The target is an HPr-rel-A system PqqD family peptide chaperone from Roseateles.

Target sequence: MVPLDDGSGGLSRWFSLRPKRLIWKSYDDGCVFFDLDSAETRLVSPLGHFLLEHLSRHLGGLLGADLVLRVHEEEPEVPMPECQAEVREALEALLAAGLLTSEPCAS

Starting minibinder: GEYERPFRVRLIESKPDPSGDVISFKFEVESDDPEIQFYATLAALEEILRRDPKARRFRGLYEKMRDDVEDYLKRLERRQ

Predicted starting complex, target first:
Amino acid sequence: MVPLDDGSGGLSRWFSLRPKRLIWKSYDDGCVFFDLDSAETRLVSPLGHFLLEHLSRHLGGLLGADLVLRVHEEEPEVPMPECQAEVREALEALLAAGLLTSEPCAS
Amino acid sequence: GEYERPFRVRLIESKPDPSGDVISFKFEVESDDPEIQFYATLAALEEILRRDPKARRFRGLYEKMRDDVEDYLKRLERRQ
Repeated sequence: MVPLDDGSGGLSRWFSLRPKRLIWKSYDDGCVFFDLDSAETRLVSPLGHFLLEHLSRHLGGLLGADLVLRVHEEEPEVPMPECQAEVREALEALLAAGLLTSEPCAS
Repeated sequence: GEYERPFRVRLIESKPDPSGDVISFKFEVESDDPEIQFYATLAALEEILRRDPKARRFRGLYEKMRDDVEDYLKRLERRQ
């Protein structure tokens, strides 16, 4: 058990896209999904869209901490702890919506 | 006749998550066609976001939604 991951909120985990049956539109600053199985429409924030876009280019997944670094590069004026919290919350929201899957980093 | 919007759609439920990064909506749409369902919900969502004073960060998004709905309606006209 690695103690660093108890306060990270999953940033020590791999995240990857979960296969889903969707109709969707991507915009520069967000996206909308219609889930063909649940009949729900989801509006995803600009941060959520950015994370999904990066994960779509890395189908094997990305570490949560690496996603934080990529977000921080786009908004370096935001302090790192704040960026970490925002990314953690967005990843949890995407997981809860069933758009991602997550695995522990440590074997 | 009775619709100014292209579709009959009604919001049943919305479920924001605490961070606001994923907001889920359930709409009732009078169609079984998934493409029509999608664009109907997109049209309704555009109106919701346009009217919400706290949706400033989504301003560009709902304008693009409106454009997509208009383009879809033009495609439907050409199918006939």

All structures and outcomes here were computed, with each effect judged from a predicted interface rather than measured.

The first mutant carried E35→R/F38→Y/L42→M in the binder's first helix. E35 had grazed target I23, F38 had packed on target I23, K25 and F34, and L42 had rested on target V32. It was expected to be a weaker binder than the starting design. R35 found no steady partner, Y38 lost target K25, and M42 only brushed target Y27. Looser packing may have contributed, though no single edit could be blamed.

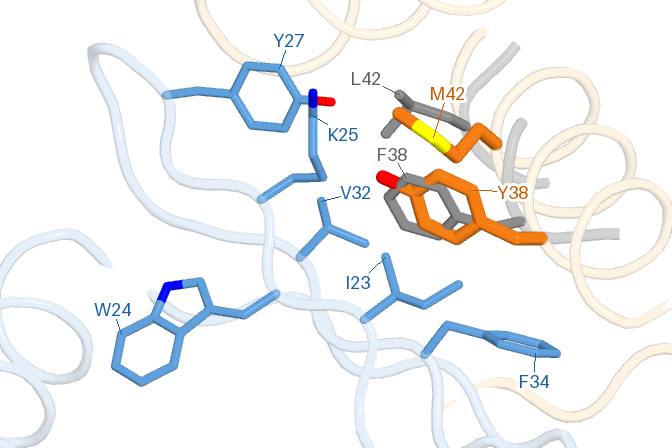
F38→Y and L42→M beside target I23, K25, Y27, V32 and F34, with old side chains gray, new ones orange and target residues blue. These views use one predicted model apiece and draw its polar contacts as dashes; the discussion ignores those that don't recur across predictions.

I23→V shortened a residue in the binder's second strand that packed on target L43 and shared a backbone hydrogen bond with it. Predicted binding was essentially unchanged. V23 lost the packing but kept the bond, suggesting that the backbone mattered more here.

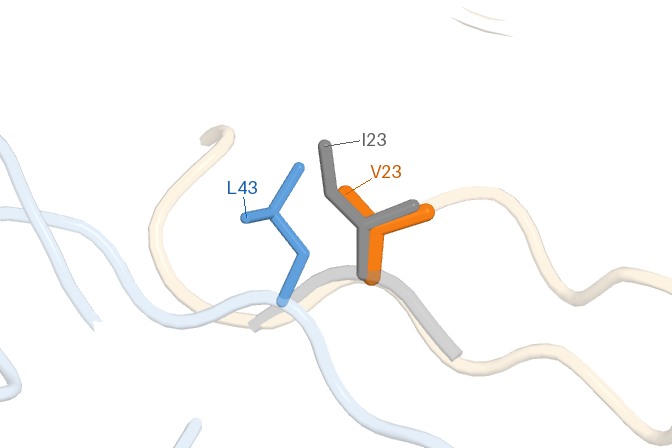
I23→V beside target L43.

F38→W enlarged the binder ring lying on target I23, K25 and F34. A much weaker binder was expected. W38 reached target V32 but left target I23, while binder P34, T41 and L42 lost their contacts. The bulkier ring probably disturbed how the whole helix sat.

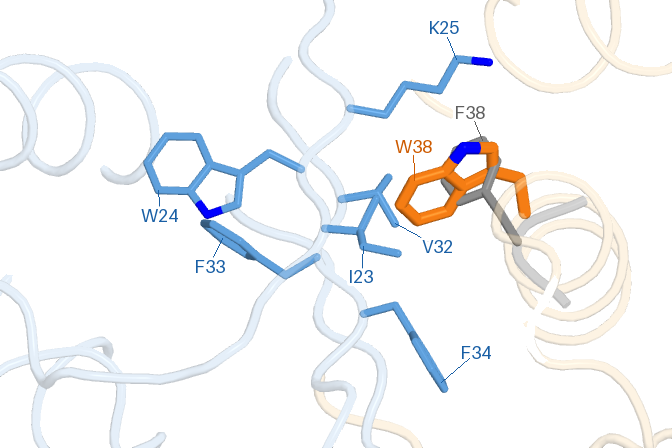
F38→W near target I23, K25, V32 and F34, with the old binder laid onto the new pose.

The next mutant was I23→V/K26→R/L73→I. Binder I23 had packed on target L43, K26 had skimmed target S38, A39 and E40, and L73, in the second helix, had no steady contact. It was expected to bind about as well as the starting design. V23 kept its backbone bond and I73 stayed clear of the target. R26 packed on target E40 and hydrogen-bonded to the backbone of target S38, to no evident benefit.

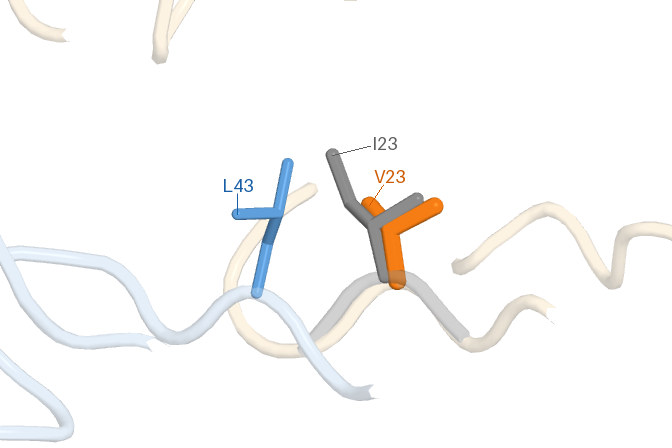
I23→V next to target L43.

D21→L/K64→W/M65→H changed a loop and the second helix. Binder D21 had hydrogen-bonded to target S45 and packed on target A90. K64 and M65 had lain against target Y27, with K64 also forming salt bridges to target D28 and D29. This mutant was expected to be a far weaker binder, and it could not be placed reliably on the target. Removing the charged groups plausibly hurt, but there were no dependable contacts to check.

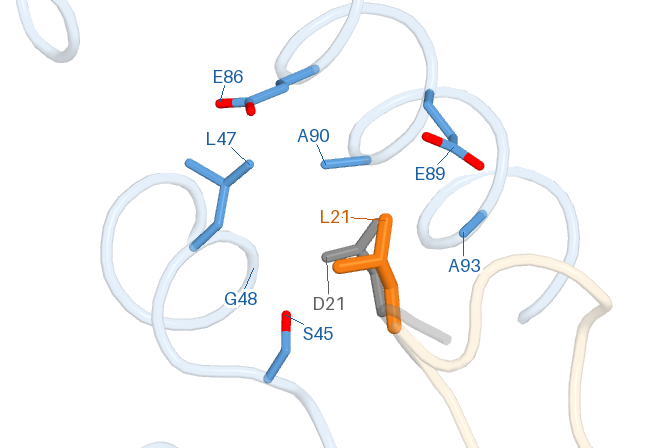
D21→L with target S45, E89, A90 and A93.

V22→D put a charge on the binder's second strand, where valine had nestled among target R42, A93, L94 and A97. The expectation was a much weaker binder. D22 formed a salt bridge with target R42 and a hydrogen bond to the backbone of target S45, but lost the hydrophobic contacts, and binder D21 lost its bonds to that serine. The new polar contacts apparently could not repay the cost of a carboxylate in a largely nonpolar pocket.

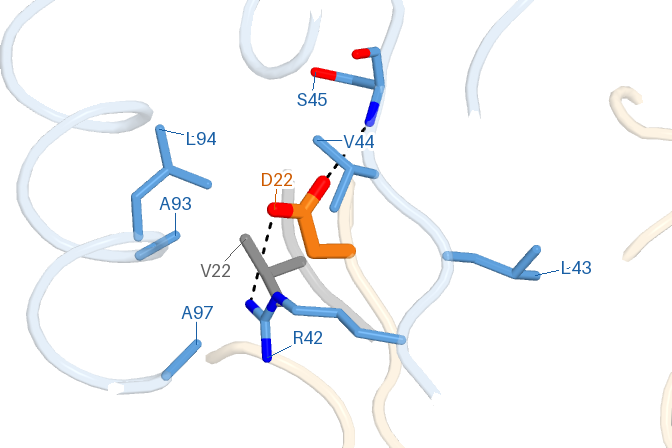
V22→D among target R42, S45, A93, L94 and A97.

In S24→N/P34→W/T41→M, the binder's strand serine had lightly touched target T41 and R42. In the first helix, the proline had packed on target L36 and the threonine had hydrogen-bonded to target T41. The mutant was expected to be a weaker binder. Yet N24 bonded to target R42, W34 packed on target I23, and M41 covered target V32, F34 and T41, so the contacts did not explain the decline.

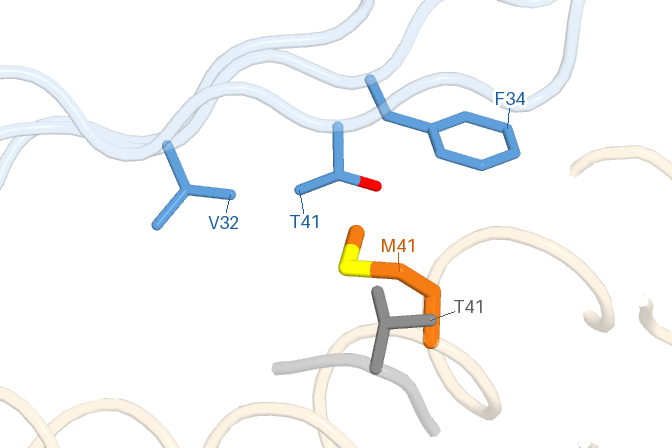
T41→M against target V32, F34 and T41.

Q37→L/F38→Y/L49→F altered the first helix, where Q37 had touched target F34, F38 had covered target I23, K25 and F34, and L49 had met target L43. The result was expected to be a far weaker binder. L37 kept its partner, but Y38 lost target I23 and F49 made no steady contact. Binder P34, T41 and L42 lost the same contacts as with F38→W, hinting again at a poorly seated helix.

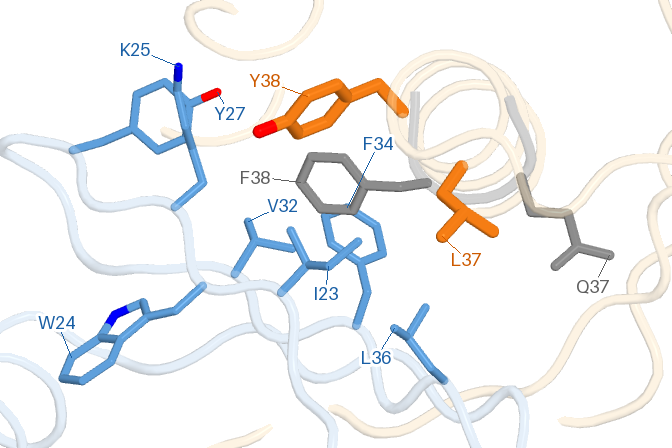
F38→Y and Q37→L near target I23, K25, F34 and L36.

V22→A trimmed the binder side chain enclosed by target R42, A93, L94 and A97. This mutant was expected to be a much weaker binder. A22 only grazed target L43, V44 and A93. Being nonpolar was apparently not enough, since the side chain also had to fill the pocket.

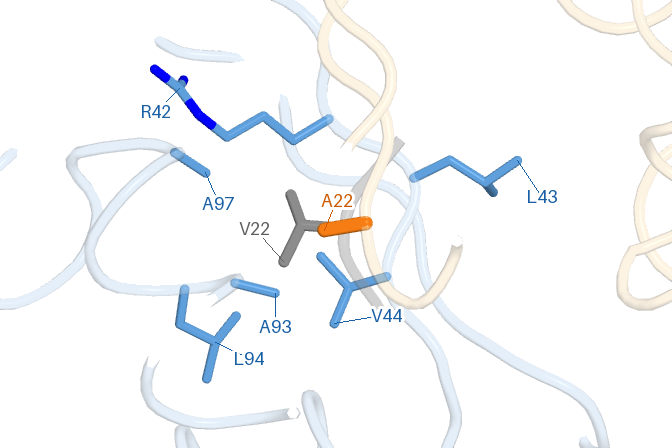
V22→A among target R42, L43, V44, A93, L94 and A97.

T41→V removed the hydroxyl in the binder's first helix that bonded to target T41. Expected binding stayed about level. The similarly sized valine packed on target F34 and T41, so the hydrogen bond seemed replaceable by nonpolar contact.

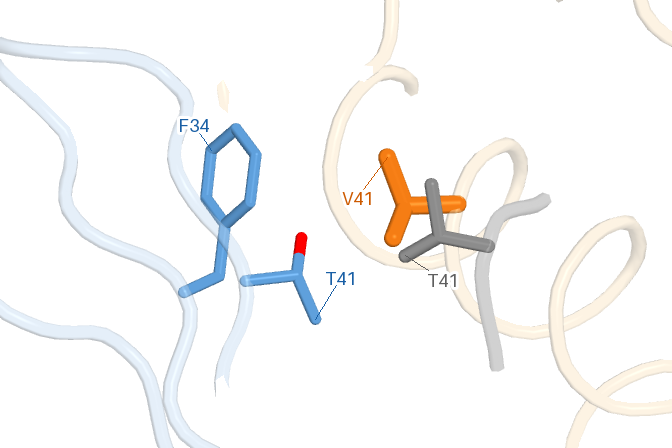
T41→V beside target F34 and T41.

F25→R/L42→M/F58→M spanned the strand and both helices. Binder F25 had paired through its backbone with target T41, L42 had touched target V32, and F58 had packed on target L43. Neither a stronger nor a weaker binder was expected. R25 kept the backbone bond, M42 brushed target Y27 and V32, and M58 packed on target L43 and S45. Strand pairing relies on the main chain, which may explain why so different a side chain was tolerated at 25.

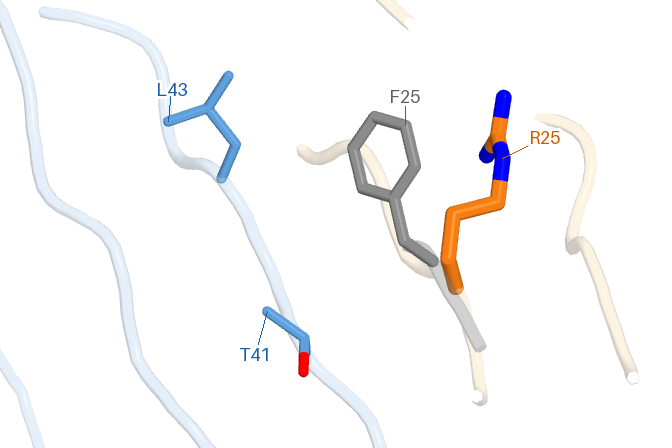
F25→R with target T41 and L43.

Next came V22→I/S24→A/L61→M. Binder V22 had filled the pocket at target R42, A93, L94 and A97, S24 had grazed target T41 and R42, and L61, in the second helix, had packed on target Y27. A weaker binder was expected. I22 lost target A97, A24 remained a light contact, and M61 additionally reached target D29, G30 and L43. Isoleucine may have fitted the pocket less well, although its effect was not isolated.

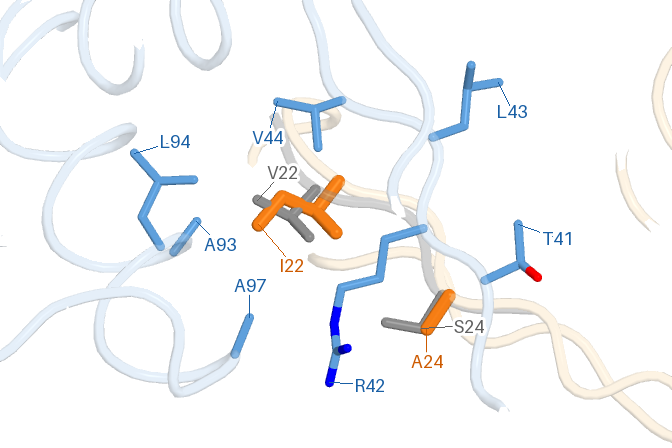
V22→I and S24→A near target T41, R42, A93, L94 and A97.

V22→I/E35→M/D68→S changed the same pocket residue, along with binder E35, which skimmed target I23, and D68, which packed on and hydrogen-bonded to target Y27. It was expected to be a weaker binder than the best design so far, still the starting one. I22 gained target V44 but lost target L94 and A97, M35 made only a faint contact, and S68 kept the bond without the packing. This second decline with isoleucine suggested, without proving, a pocket sized for valine.

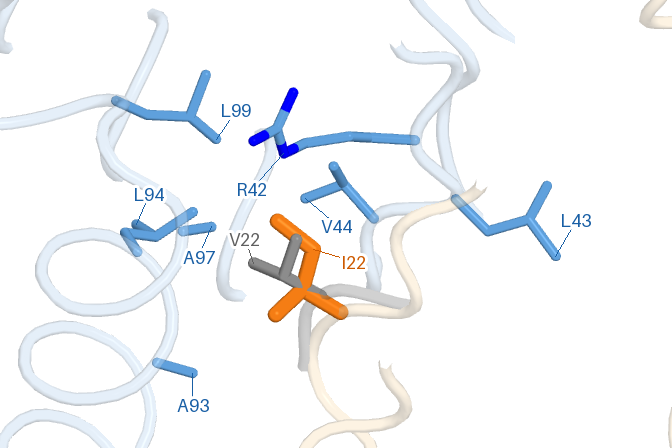
V22→I among target R42, V44, A93, L94 and A97.

F38→L/L45→E/M65→I replaced helix residues of the binder: F38 on target I23, K25 and F34, L45 on target V32, and M65 on target Y27. This mutant was expected to be a weaker binder. I65 added target V32 and L38 traded target I23 for V32, while E45 had no steady partner and binder L42 and L49 lost theirs. Both losing the ring and placing a charge by a hydrophobic surface were plausible causes.

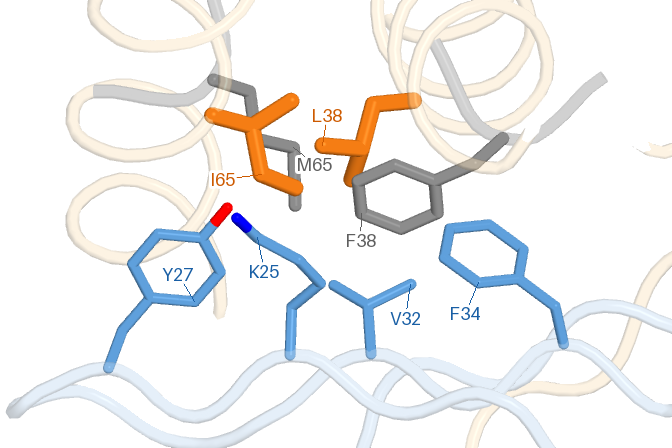
F38→L and M65→I near target K25, Y27, V32 and F34, with the old binder laid onto the new pose.

K26→L/L45→I/L61→M changed binder residues that had, respectively, skimmed target S38 to E40, packed on target V32 and rested on target Y27. It was expected to be a stronger binder and became the best design so far, with all three edits carried forward. L26 packed on target A39, and I45 shifted to target T41 and L43. M61 spread over target Y27, D29, G30 and C31, with a backbone hydrogen bond to D29. Broader packing probably helped, but the credit could not be divided, and L61→M had also appeared in a mutant predicted to be weaker.

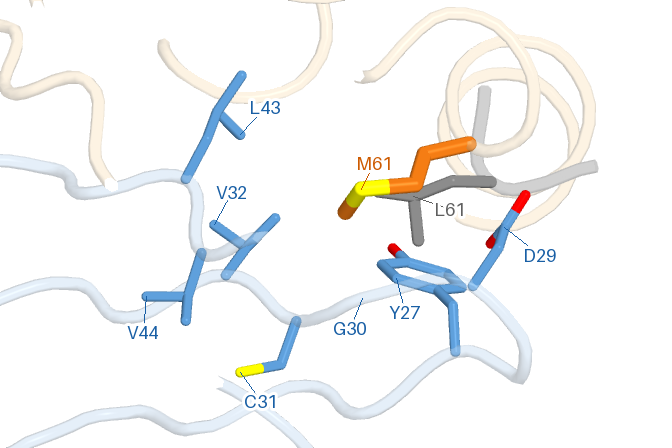
L61→M alongside target Y27, D29, G30 and C31.

On that design, S24→P/F38→Y/M61→F replaced the binder serine, now bonded to target R42, the ring on target I23, K25 and F34, and the newly placed methionine. A far weaker binder was expected, and no trustworthy complex emerged. Proline lacks a backbone NH and may have distorted the pairing strand, but either aromatic edit could also have contributed.

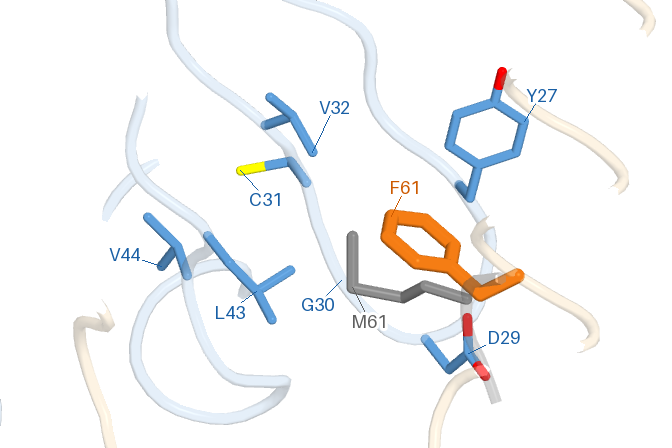
M61→F with target Y27, D29, G30, C31 and V32.

L42→F put a ring in the first helix of the best design so far, where leucine had packed on target V32. The mutant was expected to be a stronger binder, and the edit was kept. F42 still rested on target V32, while binder F38 gained target W24 and F33, and binder S24 packed on target R42. Binder L49 lost target L43 and M61 lost its backbone bond. The ring may have helped indirectly, by settling F38 against the target's strands.

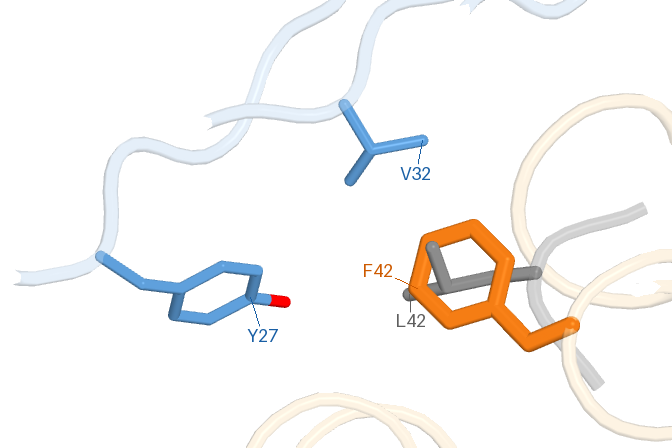
L42→F beside target Y27 and V32.

The best design overall carried K26→L/L42→F/L45→I/L61→M. It had a confidently predicted interface and was expected to be a far stronger binder than the starting design.

Final sequence: GEYERPFRVRLIESKPDPSGDVISFLFEVESDDPEIQFYATFAAIEEILRRDPKARRFRGMYEKMRDDVEDYLKRLERRQ

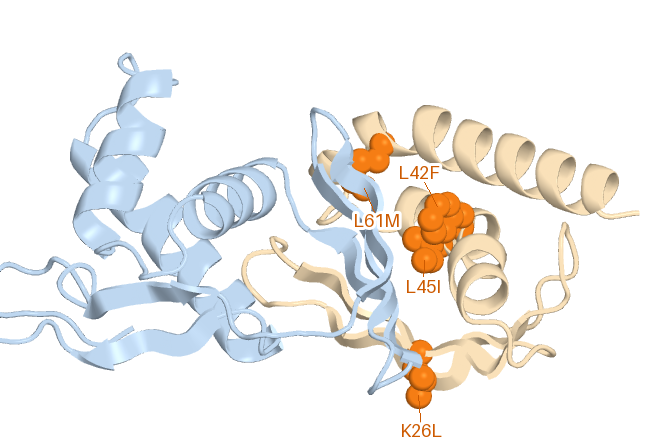
The final complex, with the target pale blue, the binder pale orange and side chains differing from the start shown as orange spheres.

For this target, the predictions favored a binder strand paired through the backbones of positions 21, 23 and 25 with target S45, L43 and T41. Side chains at 23 and 25 had some latitude, but 22 called for valine in the pocket by target R42, A93 and L94. On the binder's first helix, they favored phenylalanine at both 38 and 42, covering the target's strands around V32 and F34. Nonpolar L26, I45 and M61 were favored as a set, while binder K64 and D68 supplied charged partners for target D28 and K25 at the rim.

The predictions argued most clearly against a charge or a smaller side chain at binder position 22, and against tryptophan at 38. Tyrosine or leucine at 38, isoleucine at 22, proline at 24 and glutamate at 45 were also suspect, though tested only alongside other edits. Close fit appeared to count for more than added hydrogen bonds or salt bridges.